User: The target is a VOC family protein from Actinomycetes.

Target sequence: MHTRDDPWPTGTPAWTDLMTPDRQAAQAFYGDLFGWAFLESGPEHGFYVQAHIDGRPVAGLGEGPADQPTATAAWTTYLAVDDIEAMTRRVTEAGGTALMPAIEIGDFGRMAVVADPAGAVFGLWEAGAHIGARLVNVPGAMCWNEALSGDFEASKAFYAEVFGFALQDLSGPEFEYVGLQIRARTVGGLGAIGTEMESVSSHWLTYFAVESADAVAARAVALGGRCSGARDSAYGRMAVITGPQGESFAVIEPAPSAQGPDTWAPDVAESSDARPAGPEPGGPV

Starting binder sequence: MISIEEFIEQFKELYKKDPKLFFKYLNYYIFYLYLFLDLNDGGSPYSIEEVRKILLEIVEESE

A model of the two together, with the target as the first chain:
Amino acid sequence: MHTRDDPWPTGTPAWTDLMTPDRQAAQAFYGDLFGWAFLESGPEHGFYVQAHIDGRPVAGLGEGPADQPTATAAWTTYLAVDDIEAMTRRVTEAGGTALMPAIEIGDFGRMAVVADPAGAVFGLWEAGAHIGARLVNVPGAMCWNEALSGDFEASKAFYAEVFGFALQDLSGPEFEYVGLQIRARTVGGLGAIGTEMESVSSHWLTYFAVESADAVAARAVALGGRCSGARDSAYGRMAVITGPQGESFAVIEPAPSAQGPDTWAPDVAESSDARPAGPEPGGPV
Amino acid sequence: MISIEEFIEQFKELYKKDPKLFFKYLNYYIFYLYLFLDLNDGGSPYSIEEVRKILLEIVEESE
């Protein structure tokens, strides 16, 4: 399923957004790469915009500080929660950090920003009028989110304890990786950062689906980003890209036999016998 | 709904607990405080630069 109209289940990546020192440059870059449309708020509300595909929100872009020596752009993954205050307490009790208190965002919902014990920052989202992404697993929309950890064992314990994930061992001979599962559905991943990558901090990484990983990687470089190139993976051809403002994200062209992104989506929208295929512009809900 | 003054007080407590961590995540604090002000009060009465200044004053007052 590609479209969503109901709140995401607890623990599911529900939203991703970009903090960037130059929101207009980011809109140009991602608009070119992913074909996003943006709904502008006007000058007095021009801090944050939503990116849309087919009239459905897929990601957010917000302007952050521009003149700090440590100012960076970053994508943040938000995990859905039913009770943000209880979940924030579970985060801290399990050895994580609450970076800021839970706050109300108008009628859209409530958010908190936390870090796991290895220092990976992620958000918590308790849905109101904004459930998060309403379109996933199509070109230009997120399709996978994973934490990459410098302390893989501590991170496994943390995510299992806080969110109740079952951990599906997906490790290979040269890498350590688990699927994060809710009711036998893999909703995200957790992988180890190799010790040879000492300068890489623990973080969450958003994957956007694309029709061609090679074409998008080349285009990102032409637009001022950086990429060492696409490579094959078990889920398809992928590339990790650094945007022009320094933010990391990934793109993936799913393999024809891939089981990852499509198996991760809940089937709640298919409870009726009428089953629309793929995204439905203007379909009934 | 908390006021901006209550929000600032919570950031003072975060700084007191771990000043290095506070500086590490300062950009997130600026971003989310401005988002809070922009969406809850019909637009922020502060620019993002003013928000940054408010948060940096926490450090000066704690010296």
């Amino acid at each position: 399923m590609h479209t969503r109209d109901d709140p995401w289940p607890t623990g599911t990546p529900a939203w991703t957004d970009l903090m960037t020192p130059d929101r207009q440059a980011a809109q140009a870059f991602y608009g070119d790469l992913f074909g996003w449309a943006f709904l502008e708020s006007g000058p007095e509300h021009g801090f944050y915009v939503q990116a849309h595909i087919d009239g459905r929100p897929v990601a957010g872009l917000g302007e952050g500080p521009a003149d700090q020596p440590t100012a960076t752009a970053a994508w943040t993954t938000y995990l859905a929660v039913d009770d943000i205050e209880a979940m924030t307490r579970r985060v801290t009790e399990a050895g994580g950090t609450a970076l800021m208190p839970a706050i109300e965002i108008g009628d859209f919902g409530r958010m908190a920003v936390v870090a796991d014990p290895a220092g990976a920052v992620f958000g918590l989202w308790e849905a109101g009028a904004h459930i998060g992404a309403r379109l996933v697993n199509v070109p230009g929309a997120m399709c996978w989110n994973e934490a990459l950890s410098g302390d893989f064992e501590a991170s496994k314990a943390f995510y299992a304890e806080v969110f109740g994930f079952a951990l599906q061992d997906l490790s290979g001979p040269e890498f350590e990786y688990v699927g994060l599962q809710i009711r036998a559905r893999t909703v995200g991943g957790l992988g180890a950062i190799g010790t040879e990558m000492e300068s890489v901090s623990s973080h969450w990484l958003t994957y956007f689906a694309v029709e061609s990983a090679d074409a998008v990687a080349a285009r990102a470089v032409a637009l001022g980003g950086r990429c060492s190139g696409a490579r094959d993976s078990a889920y398809g051809r992928m590339a990790v890209i650094t945007g022009p403002q320094g933010e990391s994200f990934a793109v993936i062209e799913p393999a024809p036999s891939a089981q990852g992104p499509d198996t991760w989506a809940p089937d709640v929208a298919e409870s009726s016998d009428a089953r629309p295929a793929g995204p439905e512009p203007g379909g009934p809900v | 709904m908390i006021s901006i003054e209550e929000f600032i007080e919570q950031f003072k407590e975060l700084y007191k607990k771990d000043p290095k961590l506070f500086f590490k995540y300062l950009n997130y604090y600026i971003f989310y405080l401005y988002l809070f002000l922009d969406l809850n009060d019909g637009g922020s009465p502060y620019s993002i630069e003013e928000v940054r200044k408010i948060l940096l004053e926490i450090v000066e007052e704690s010296e």

Every structure and every shift in binding discussed here comes from prediction, not measurement.

Does Y32R make the binder stick better to the target?

Reply: No, it is predicted to make binding worse. On the binder's second helix, Y32 hydrogen-bonds to target Y78 and rests against that ring, M100, M111 and V113. With arginine, the binder has no reliable modelled placement. A flexible, charged side chain probably suits this largely nonpolar pocket less than an aromatic ring does. The starting design remains the running best.

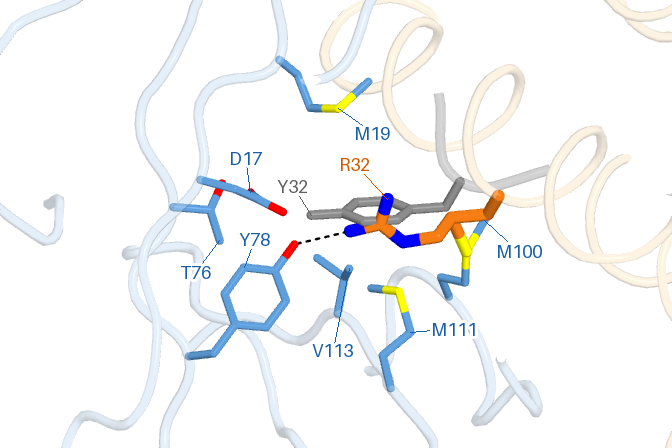
Y32R near target Y78, M100, M111 and V113, with the old side chain in gray, the new one in orange and target residues in blue. Only one of the repeated predictions is pictured each time, with dashes for its possible hydrogen bonds; some don't hold up in repeat predictions, and the text doesn't count them.

User: Tell me what I48H does to affinity for the target.

Reply: It leaves predicted affinity about the same. I48, on the binder's third helix, lies against target G64 and P65. Histidine keeps that contact, reaches target F47 and hydrogen-bonds to the backbone of E63. The new bond may only repay the cost of taking polar groups out of water. The change is not kept.

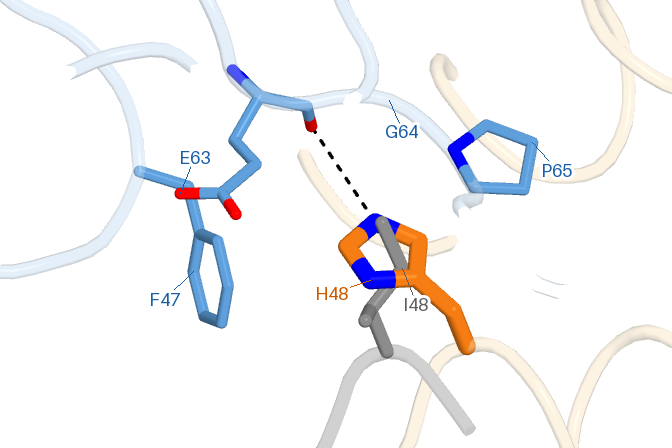
I48H beside target F47, E63, G64 and P65.

User: Might the mutant with Y25F, N27F and L35I be expected to bind more poorly?

Reply: Yes, poorer binding is expected. All three sit on the second helix. Y25 touches target L99 and V121 and hydrogen-bonds to the backbone of G119. N27 meets target M19 and P65 and bonds to the backbone of T70, while L35 contacts target F47, Y48 and I105. Phenylalanine can make neither hydrogen bond, and isoleucine branches closer to the helix backbone. Any of these could matter, but the mutant's placement is too uncertain to tell. None is kept.

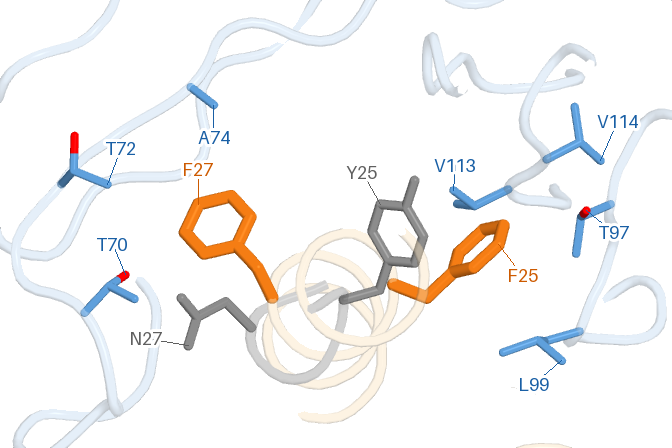
N27F and Y25F, with target residues including T70, T72, L99 and V113.

User: Do L14V and Y32H together improve recognition of the target?

Reply: No, predicted recognition worsens. L14, on the first helix, only grazes target L99, whereas Y32 occupies the pocket by target Y78. No dependable bound arrangement emerges. Histidine is shorter and more polar than tyrosine, so it may fill the pocket poorly. That fits the arginine result, although L14V could contribute. Both are dropped.

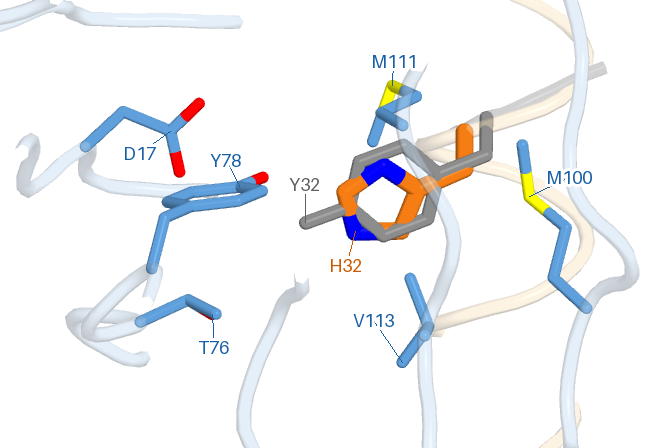
Y32H among target Y78, M100, M111 and V113.

User: Categorise F31Y with G42P: affinity-enhancing, affinity-reducing or affinity-neutral.

Reply: Affinity-reducing, by prediction. F31, on the second helix, nestles among target M19, F47, Y48, G62 and E63. G42, in the binder loop that follows, just brushes target H45. Tyrosine adds a hydroxyl that needs room, and proline restricts a backbone that glycine leaves flexible. With no trustworthy model of the complex, either could be responsible. The starting design stays the running best.

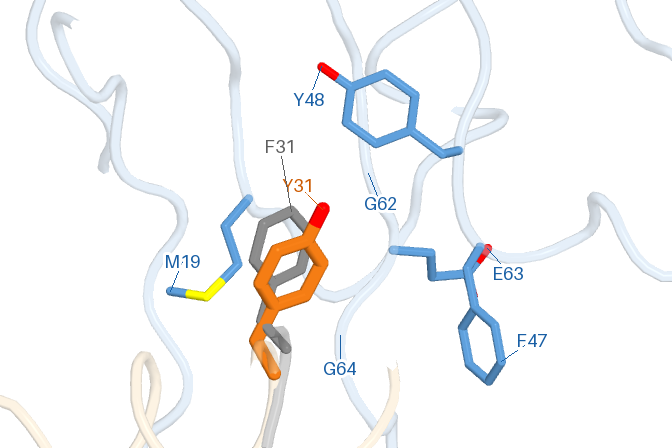
F31Y near target M19, F47, Y48, G62, E63 and G64.

User: Does combining L21F, F31Y and D38E make the binder stick better?

Reply: Yes, predicted binding improves. On the second helix, L21 hardly reaches target T97, but the larger F21 lies against T97, L99 and A115. Y31 keeps most of the old ring's neighbours, trading target Y48 for G64. The longer E38 rests on target F47, which D38 only skims. Elsewhere, binder L26 and I30 gain contact with target T70, while binder R52 loses its salt bridge to target D67 and binder N40 its bond to the backbone of target G106.

Fuller nonpolar contact may explain the gain, though no single change can be credited. Y31 is evidently acceptable here, which casts suspicion on G42P in the previous mutant. This becomes the running best.

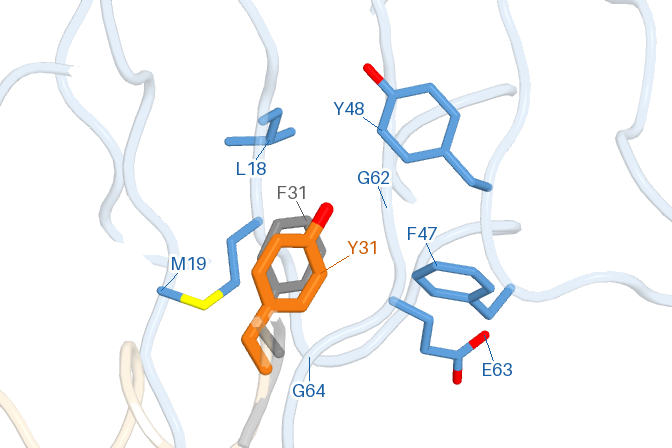
F31Y surrounded by target M19, F47, Y48, G62, E63 and G64.

User: Tell me what N27A plus L39I does to affinity.

Reply: The pair lowers predicted affinity. In the running best, N27 lies against target T70 and T72, and the small alanine gives these up and touches M19. Position 39, late in the second helix, contacts target I105 with either side chain. Binder F7 also loses target I103, and binder I30 loses target T70. Reduced contact around T70 is a plausible cause, but the changes are not separated. Neither is carried forward.

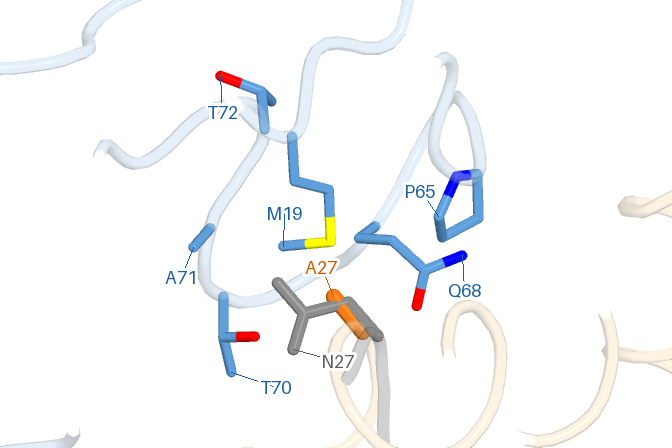
N27A near target M19, P65, T70 and T72.

User: Might F21L with Y31F be expected to bind more poorly?

Reply: Yes, it should bind more poorly. Both restore starting residues, removing the ring that covers target T97, L99 and A115 and the hydroxyl from the ring beside target G62 to G64. The mutant has no convincing docked position. E38 is still present, so it seems insufficient for the earlier gain. F21 and Y31 stay, with their separate worth unresolved.

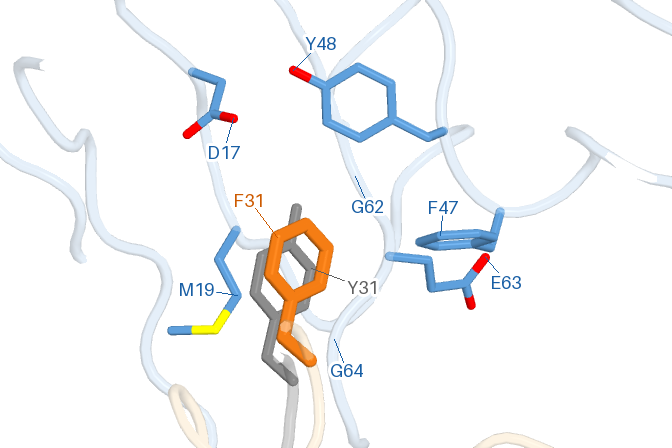
Y31F beside target M19, F47, G62, E63 and G64.

User: Do F7M and Y28R confer improved recognition?

Reply: No, predicted recognition worsens greatly. F7, on the first helix, leans on target P101 and I103, and Y28, on the second, covers target M19 and V121. The mutant swaps aromatic rings for flexible chains at both nonpolar patches, and its placement is unreliable. Either change, or their combination, could cause the loss. The running best stands.

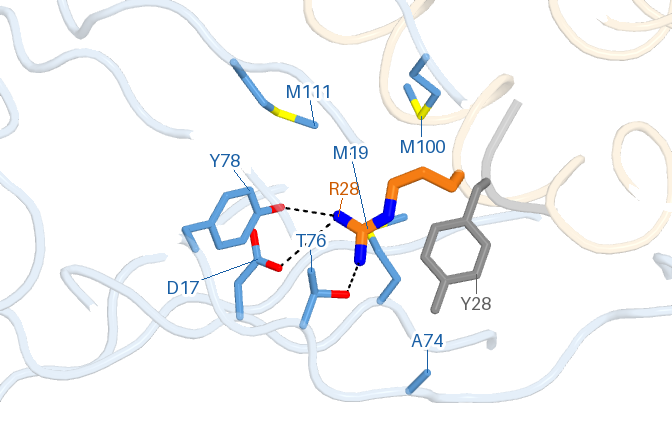
Y28R with target residues including M19, A74, T76 and Y78.

User: Categorise Q10H with I48H: affinity-enhancing, affinity-reducing or affinity-neutral.

Reply: Strongly affinity-enhancing, as predicted. On the first helix, Q10 touches only target P101. H10 lies along A98, M100 and P101 and hydrogen-bonds to the backbone of A98, so its flat, polar ring seems well matched to this target loop. H48 only skims target P65 and D67, a looser contact than I48 makes with G64 and P65. Binder Y34 picks up those two target residues, while binder L26 and N27 leave target T70.

Since I48H alone is neutral in the starting design, Q10H is the likelier driver, though it is not tested separately. Both enter the running best.

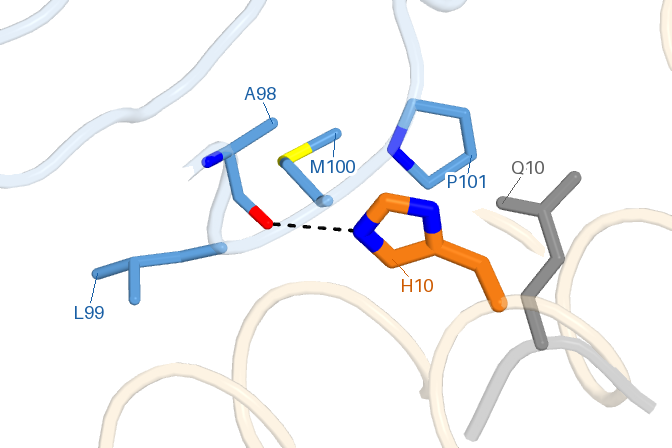
Q10H alongside target A98, L99, M100 and P101.

User: Does E38N make the binder stick better?

Reply: Yes, it improves predicted binding. In the running best, E38 only grazes target G46 and F47, and N38 is similarly distant from P43 and G46. Elsewhere, binder H10 gains a bond to the backbone of target L99 and binder N27 meets target P65, while other contacts fade. The local contacts do not explain the gain. Removing negative charge near target E44 might help. N38 joins the running best.

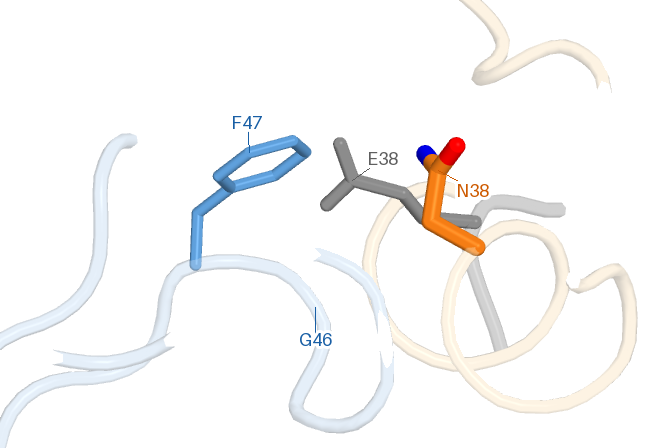
E38N next to target G46 and F47.

User: Tell me what I58V does to affinity.

Reply: It leaves predicted affinity essentially unchanged. Neither side chain at this third-helix position makes lasting contact with the target, so trimming a methyl group probably matters little. I58 stays.

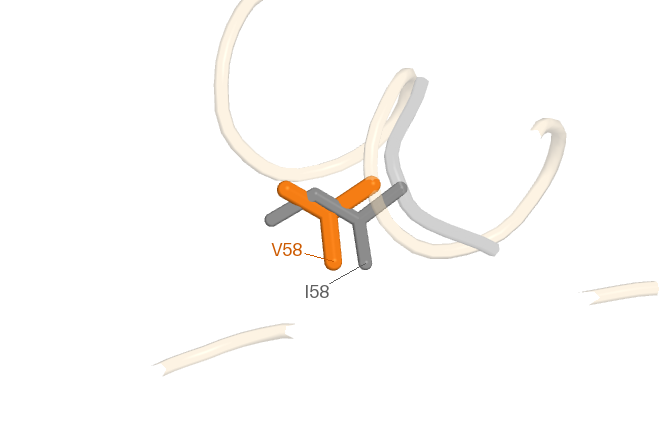
I58V, with no target residue close enough to be drawn.

User: Might Y28R on its own be expected to bind more poorly?

Reply: No, predicted binding is similar. Arginine keeps tyrosine's contacts with target M19 and V121, presumably through its hydrocarbon stem, and adds a hydrogen bond to T76. Binder Y32 meanwhile loses its bond to target Y78, which may offset that. The large earlier loss therefore points toward F7M or the pairing, although the surrounding binder now differs. Y28 is retained.

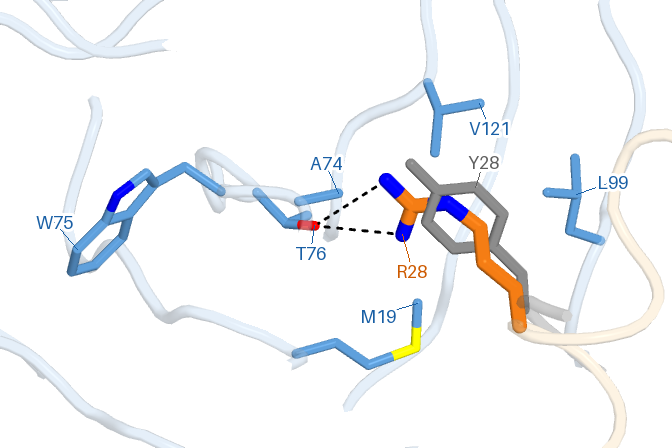
Y28R near target M19, T76 and V121.

User: Do M1S and L39I confer improved recognition?

Reply: Yes, predicted recognition improves. The binder's first residue hardly reaches target E104 as either methionine or serine. L39 touches target H45 and I105, and I39 keeps only I105. Elsewhere, binder H10 regains target M100 but loses its bond to L99, binder L14 meets target L99, and binder N38 settles against target P43. These small shifts offer no clear explanation, and neither change is isolated. I39 is at least tolerated, which suggests N27A as the problem in their earlier pairing. Both changes are kept.

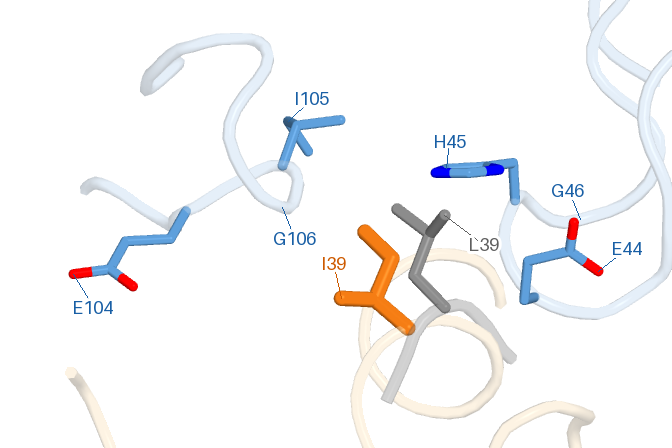
L39I near target H45, E104, I105 and G106.

User: Which design is best overall, and what does this target want from a binder?

Reply: That last mutant is best, carrying M1S, Q10H, L21F, F31Y, D38N, L39I and I48H. It is predicted to bind far better than the starting design, with a confidently modelled interface.

Final binder sequence: SISIEEFIEHFKELYKKDPKFFFKYLNYYIYYLYLFLNINDGGSPYSHEEVRKILLEIVEESE

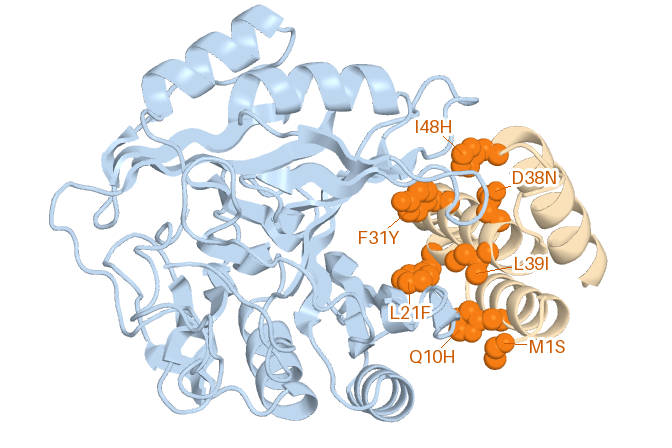
The whole final complex, with the target in pale blue, the binder in pale orange and side chains that differ from the start as orange spheres.

The predictions favor an aromatic-rich second helix spread over the target's nonpolar surface. Binder Y32 sits against target M100, M111 and V113 and hydrogen-bonds to Y78. Binder F21, Y25 and Y29 gather around target L99, and binder Y31 covers target M19 and G62 to G64. Position 28 accepts tyrosine or arginine over target M19 and V121, while hydrophobic F36 and I39 meet target I103 and I105.

On the first helix, the favored designs keep F7 against target P101 and I103, with H10 bonding to the backbone of target A98. At the margins, neutral asparagine is preferred to glutamate at binder position 38, position 48 takes isoleucine or histidine, and position 58 tolerates valine.

The clearest thing to avoid is arginine at binder position 32. Histidine there, methionine at 7, alanine at 27, proline at 42 and the combination of Y25F, N27F and L35I also call for caution, although each of these changes is predicted to weaken binding only in company with others.